The surface covered by the binder lies mostly on the helices of the SH3 domain-binding glutamic acid-rich-like protein from Sedentaria. It mixes aliphatic and aromatic side chains with histidines and charged groups of both signs.

Target sequence: MVIKVYVSLVSGNVLMKVKQEHIRRILDVKKIPYEEIDLASPMCKEEKKFMQEKLKMAEEDLPALPPQIFKDKEHRGDYDGFFHALEAEELYSYLDIDVPKHEVEYIRKLESHRA

The starting minibinder, 73 residues long: DNLSKFFSEEDLEYFREELELDREFAEKLREFLREAIKRGNDEEIKELYDFMRKVYRTLGRAIAEIKKAVANQ

Structure prediction before any mutation:
């Protein structure tokens, strides 16, 4: 199972760069394996077409902007969805992946201290 | 503080790593903000400032939840 983050590394949009960096850092900290797909790379033209086709199936009037998160071939959302899931402590559900075992044990320790 | 009372050193090291990465990200955001100020782009400055406040609030929330759990024990 592979998480893919579609990004634009040559974008001049500073907020897009910041959002992409935040996703990177959170996935790295939580040790969630992912692949980063640079939409500006000529080697990723097929990946760009795939993303655009899937987002048009969501019936949006405007092209979706990076970053965009997929699990395998299913769109999970954009940065706003990622941030809301992170804030709600629902990141693993948002990504549709299992909670790592070491995180399960850590979460149980936090919950037992709240009892 | 009292956090070591409820967590092993391994747990605290795990938590420190998450905080350290958040600090590094926050410092990166400050760097982006300094660059936006040099460019004189008021919209970028406002967007970056608002974004930085979201990041710090999220981190402070996690710390507050741990402290609340300790206090309720």
């Amino acid at each position: 199972m592979v998480i893919k983050v579609y990004v634009s590394l040559v974008s001049g949009n500073v907020l897009m760069k910041v959002k992409q960096e935040h996703i990177r850092r959170i996935l790295d900290v939580k040790k969630i394996p992912y692949e980063e797909i640079d939409l500006a790379s000529p080697m990723c033209k097929e990946e760009k077409k795939f993303m655009q086709e899937k987002l048009k199936m969501a019936e949006e009037d405007l092209p979706a902007l990076p970053p965009q998160i997929f699990k395998d071939k299913e769109h999970r959302g954009d940065y706003d969805g990622f941030f809301h899931a992170l804030e709600a402590e629902e990141l693993y559900s948002y990504l549709d992946i299992d909670v790592p075992k070491h995180e399960v044990e850590y979460i149980r320790k936090l919950e037992s201290h709240r009892a | 503080d009292n956090l070591s009372k409820f967590f092993s050193e391994e747990d605290l090291e795990y938590f420190r790593e998450e905080l350290e990465l958040d600090r590094e990200f926050a410092e990166k955001l400050r760097e982006f903000l300094r660059e936006a100020i040099k460019r004189g782009n008021d919209e970028e400055i406002k967007e970056l400032y608002d974004f930085m406040r979201k990041v710090y609030r999220t981190l402070g929330r996690a710390i507050a939840e741990i402290k609340k759990a300790v206090a309720n024990q």

Every structure and effect described here comes from a computed model of the interface, and none is measured. The starting design, which cannot be placed reliably on the target, is the first incumbent, meaning the best design so far.

For the K5L, L21S variant, predicted affinity improves, and it becomes the incumbent. The binder now adopts a defined position, with S21 on its first helix resting against target V29, while L5, in a loop, makes no lasting contact. A smaller side chain at position 21 may let the helix approach more closely, although the two substitutions cannot be judged separately.

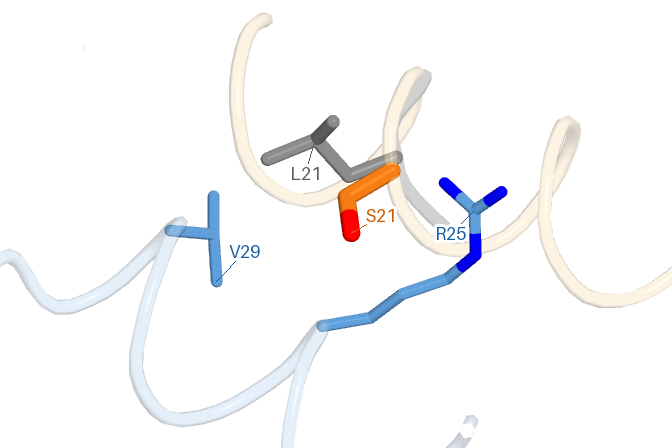
L21S beside target R25 and V29, with the old side chain gray, the new one orange and target residues blue. In every panel, a dashed line is a polar contact in that particular model; a bond that most other predictions lack is treated as absent in the text.

The L3E, F6K mutant should bind about as well as the incumbent, which stays. In the binder's loop, L3 lies against target H113, and F6 against K109, L110, S112 and H113. Their charged replacements keep only a glancing contact between K6 and target K109, and binder E18 leaves V29. Binder L5 moves onto H113, which may partly compensate.

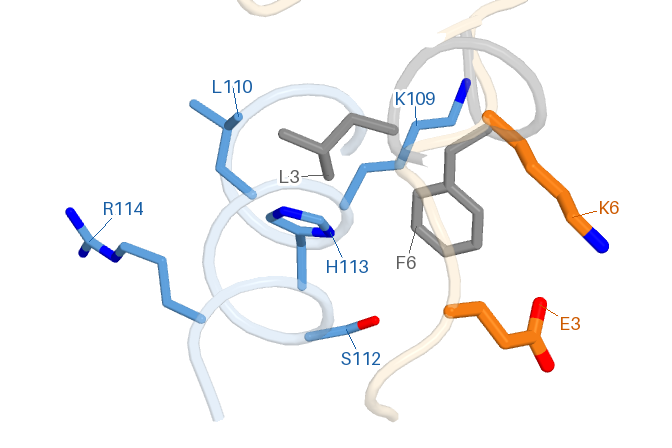
F6K and L3E near target K109, L110, S112 and H113.

The binder is next changed by F7Y and E10Q. No net effect on binding is predicted, and neither is kept. Tyrosine extends the loop's contact at position 7 from target L110 to K109 and H113 as well, while glutamine in the first helix gives up a marginal contact with H102. Binder F6 loses H113, so contacts seem mainly to be redistributed.

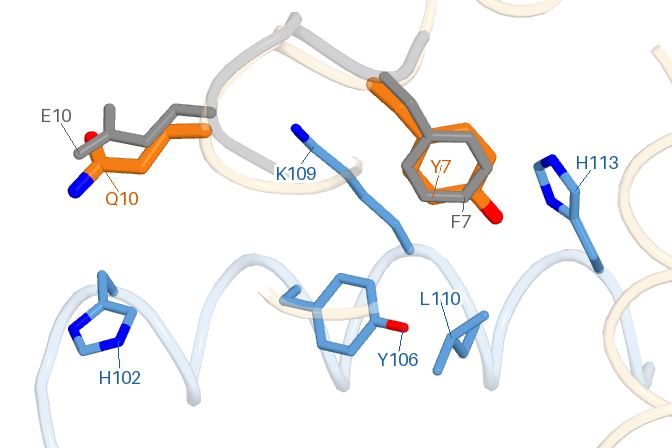
F7Y and E10Q with target H102, K109, L110 and H113.

For the Y14H, F15K, E18D variant, computed affinity holds steady, and the incumbent remains. Along the first helix, histidine retains target H102 but loses the tyrosine's contact and hydrogen bond with E103, and lysine only grazes Y106, where phenylalanine rested. The shorter aspartate leaves target V29 yet preserves the salt bridge to K30. The contacts do not explain why these losses cost so little.

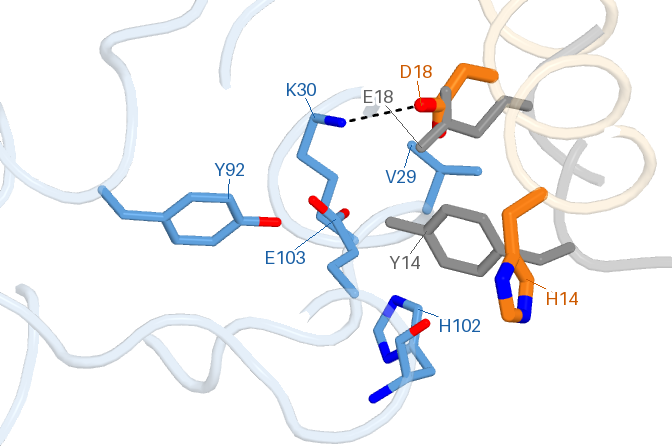
E18D and Y14H with target V29, K30, H102 and E103.

The L3M, D11L, K54M mutant should bind less avidly than the incumbent and is set aside. It has no dependable placement, so only the old contacts offer clues: binder L3 meets target H113, D11 pairs with K109, and K54, on the second helix, lies against F83. Leucine cannot replace the salt bridge, which is one possible cause.

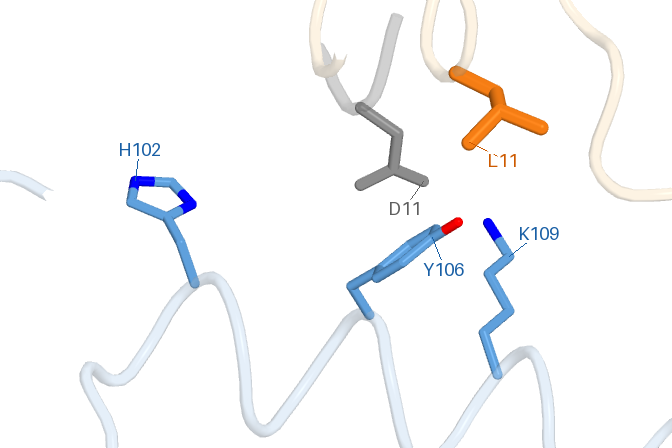
D11L near target H102, Y106 and K109.

With F32P and E47S, what follows for predicted binding is severe impairment, and the design is dropped. In the incumbent, F32 covers target V14, K17 and V18, and E47 lies against L15; the variant finds no clear position. Proline removes the ring from this largely nonpolar patch and probably distorts the first helix, while serine shortens the reach from the second.

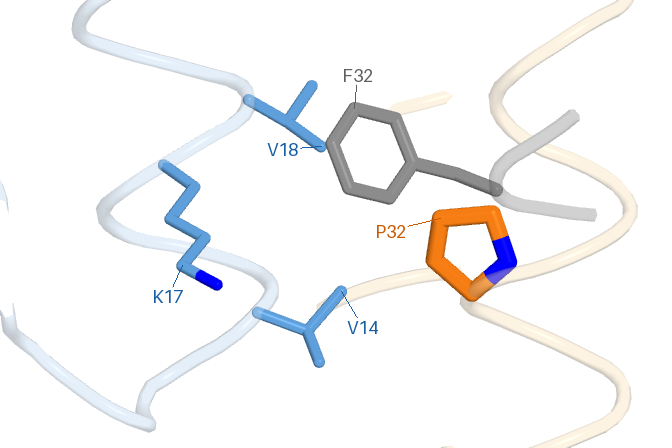
F32P opposite target V14, K17 and V18.

For the L3I, F51Y variant, modelled affinity declines sharply, leaving the incumbent in place. The binding geometry becomes uncertain. Beforehand, L3 touches target H113, and F51 on the second helix nestles among L15, V18 and Y79. Burying a hydroxyl there without a good partner could be costly, though the loop substitution may contribute.

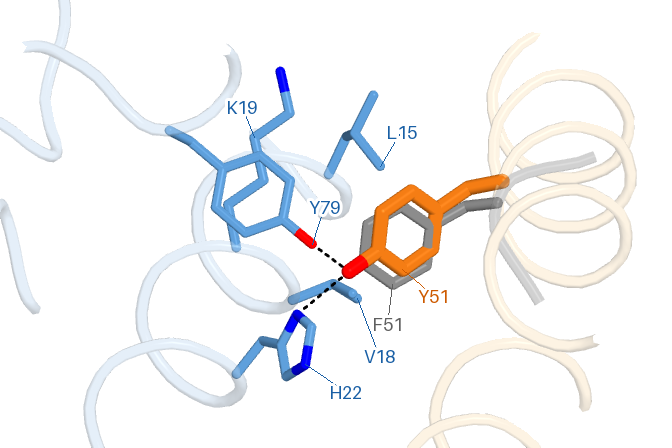
F51Y among target L15, V18 and Y79.

The L3F, E44K mutant is expected to bind more weakly and is not retained. The incumbent sets L3 against target H113 and the second helix's E44 against V14, whereas the variant cannot be positioned with confidence. Either added bulk in the loop or the charge reversal could be responsible; these contacts do not decide between them.

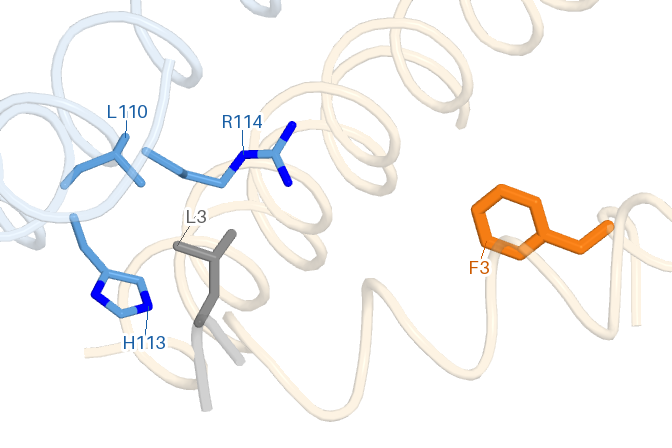
L3F near target L110, H113 and R114, with the variant laid onto the earlier design's pose.

The binder is changed by N2A, E24F and F25I. A large loss of binding is predicted, and all three are discarded. Binder N2 only brushes target H113, but in the first helix E24 forms a salt bridge with R25 and F25 spreads across E21, H22 and R25. Removing both the charge and the flat ring that engage R25 may explain why no settled complex emerges.

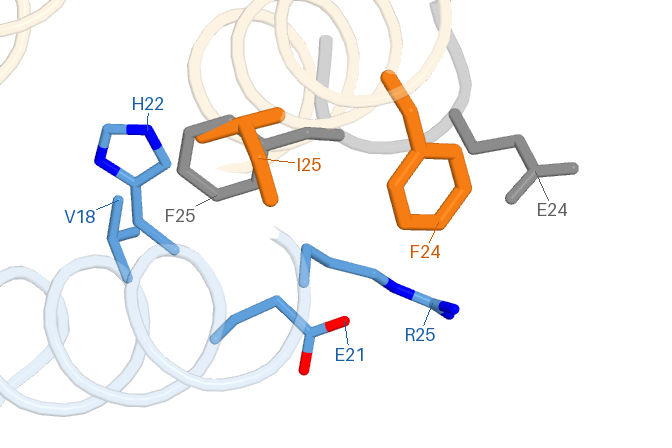
F25I and E24F with target V18, E21, H22 and R25.

For the K28S, E47Q, A62Y variant, predicted affinity improves, and all three enter the incumbent. Where K28 leaned against target E21 from the first helix, serine makes a hydrogen bond, its hydroxyl suiting the carboxylate. On the second helix, Q47 maintains contact with target L15, and position 62 still has no steady partner. Binder R57 gains a salt bridge to E87, while L48 loses V18. The new polar pairings plausibly help, but no single substitution can take the credit.

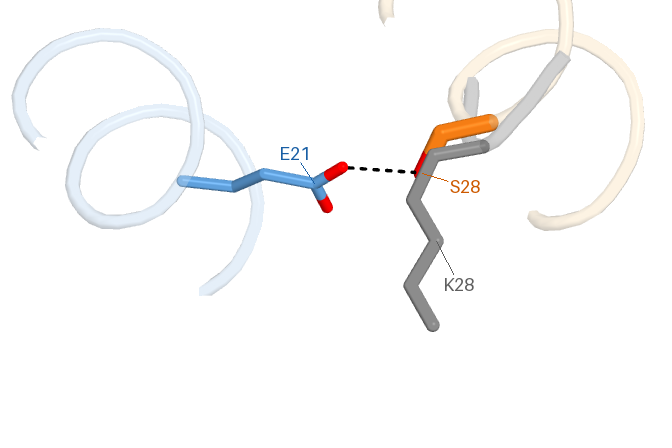
K28S beside target E21.

The D11N, E17L, S21Q mutant should bind far less avidly than this incumbent and is rejected. Its placement is unresolved. Two acids of the first helix disappear, D11 having paired with target K109 and E17 with K31. Glutamine also restores bulk beside target V29, which may crowd the interface as the original leucine perhaps does.

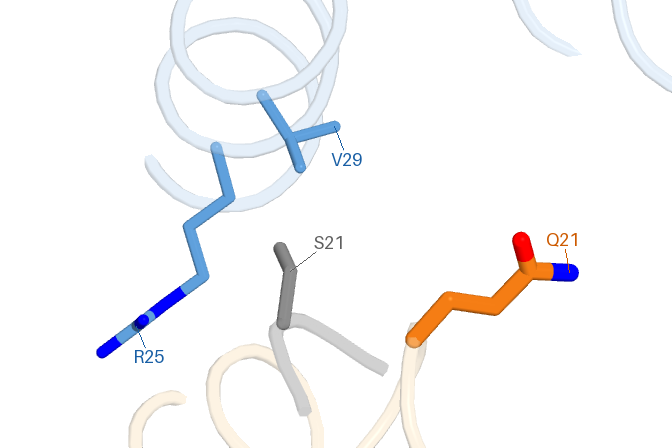
S21Q near target R25 and V29, with the variant laid onto the earlier design's pose.

After F6Y and V55G, modelled binding is greatly impaired, so the incumbent stands. The loop tyrosine keeps target H113, while position 55 goes from light contact with H22, Y79 and F83 to F83 alone. Binder F25 gains V18, but L3 leaves H113 and the salt bridge from R57 to target E87 breaks. The local changes are modest for such a decline; glycine may destabilize the second helix.

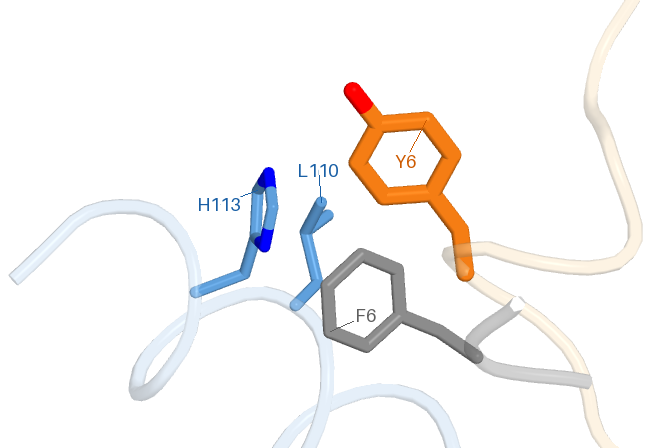
F6Y near target L110 and H113, with the old binder laid onto the new pose.

For the F32Y, L48Y variant, computed affinity falls steeply, and neither substitution survives. Binder F32 and L48 converge from the two helices on target V14, with F32 also covering K17 and V18. Two hydroxyls and extra bulk probably fit this nonpolar junction poorly, and no reliable arrangement is found.

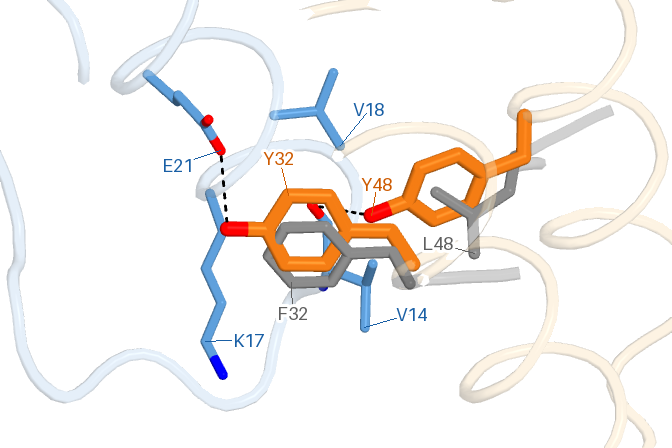
F32Y and L48Y around target V14, K17 and V18.

The E17Q, F25L mutant should bind much more weakly than the incumbent and is left behind. It too lacks a defined position. Glutamine cannot reproduce the ion pair with target K31, and leucine lacks the aromatic face presented to E21, H22 and R25. Every design altering either position fares badly, suggesting that both matter, although neither is changed alone.

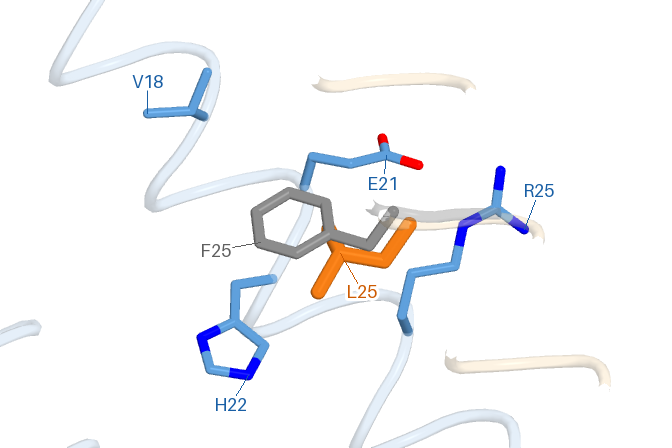
F25L opposite target V18, E21, H22 and R25.

The binder is changed by D22E and E65K. Enhanced binding is predicted, and this design becomes the incumbent. Neither original residue has a steady partner. One methylene longer, E22 reaches from the first helix to touch and hydrogen-bond with target H22. On the second, K65 lies against target Y106, despite the nearby positive charge of K30. Binder F6 gains a backbone hydrogen bond to K109, F7 also meets K109, and F25 reaches V18, while L3 and F6 release H113 and F32 releases K17. Either substitution could underlie the gain.

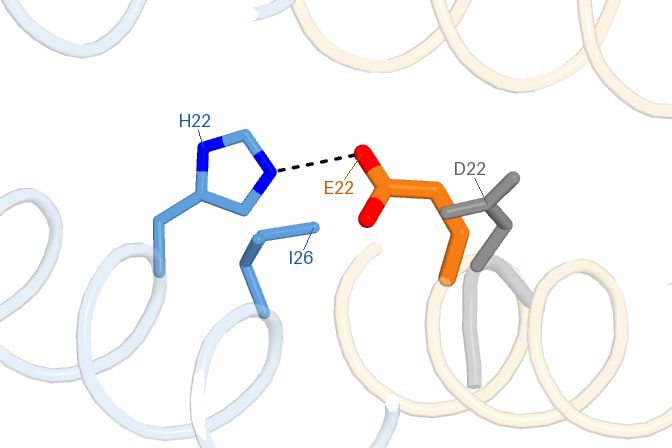
D22E beside target H22 and I26.

For the E17D, N72H variant, predicted affinity is essentially unchanged, and the incumbent is kept. Aspartate loses the salt bridge to target K31 and merely skims V29. In the binder's terminal loop, histidine replaces an unengaged asparagine, touching and hydrogen-bonding with target K109 and H113, while binder Y14 adds a hydrogen bond to H102. Gains and losses may cancel.

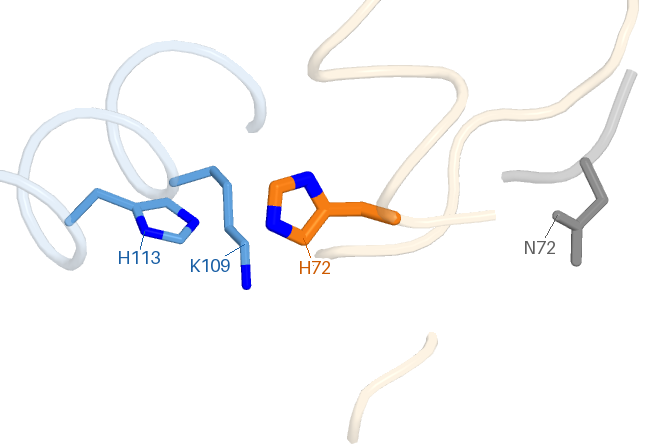
N72H near target K109 and H113, with the old binder laid onto the new pose.

The best design overall carries K5L, L21S, D22E, K28S, E47Q, A62Y and E65K. Its interface is confidently modelled, and it is predicted to bind far better than the start.

Final sequence: DNLSLFFSEEDLEYFREELESEREFAESLREFLREAIKRGNDEEIKQLYDFMRKVYRTLGRYIAKIKKAVANQ

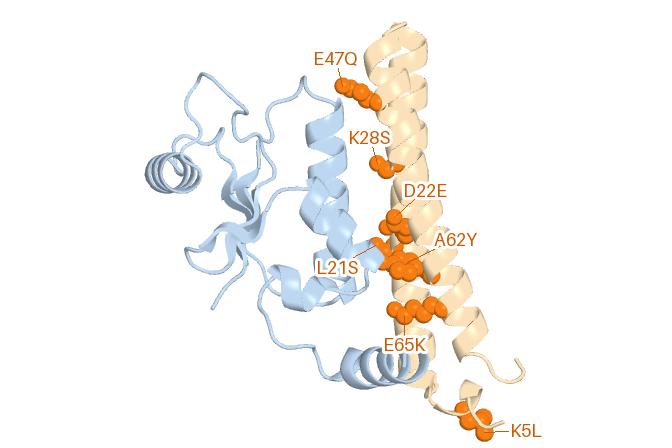
The final complex, with the target pale blue, the binder pale orange and side chains that differ from the start as orange spheres.

The predictions favor a binder whose two helices cover target V14, L15 and V18 with nonpolar side chains: phenylalanines at 25, 32 and 51, supported by leucines at 29 and 48. Around this core, binder glutamates 17, 18 and 24 pair with target K31, K30 and R25, and arginines 57 and 61 with E87 and E89. The favored designs also place a small residue at 21 against V29, a serine at 28 bonding to E21, a glutamate at 22 reaching H22, and a lysine at 65 along Y106. Binder positions 6, 7, 14 and 15 appear more forgiving. Since substitutions come in groups, the warnings are inferences: avoid hydroxyls or the loss of rings in the core, proline or glycine within the helices, bulk at 21, and neutral replacements for the acids at 17 and 24.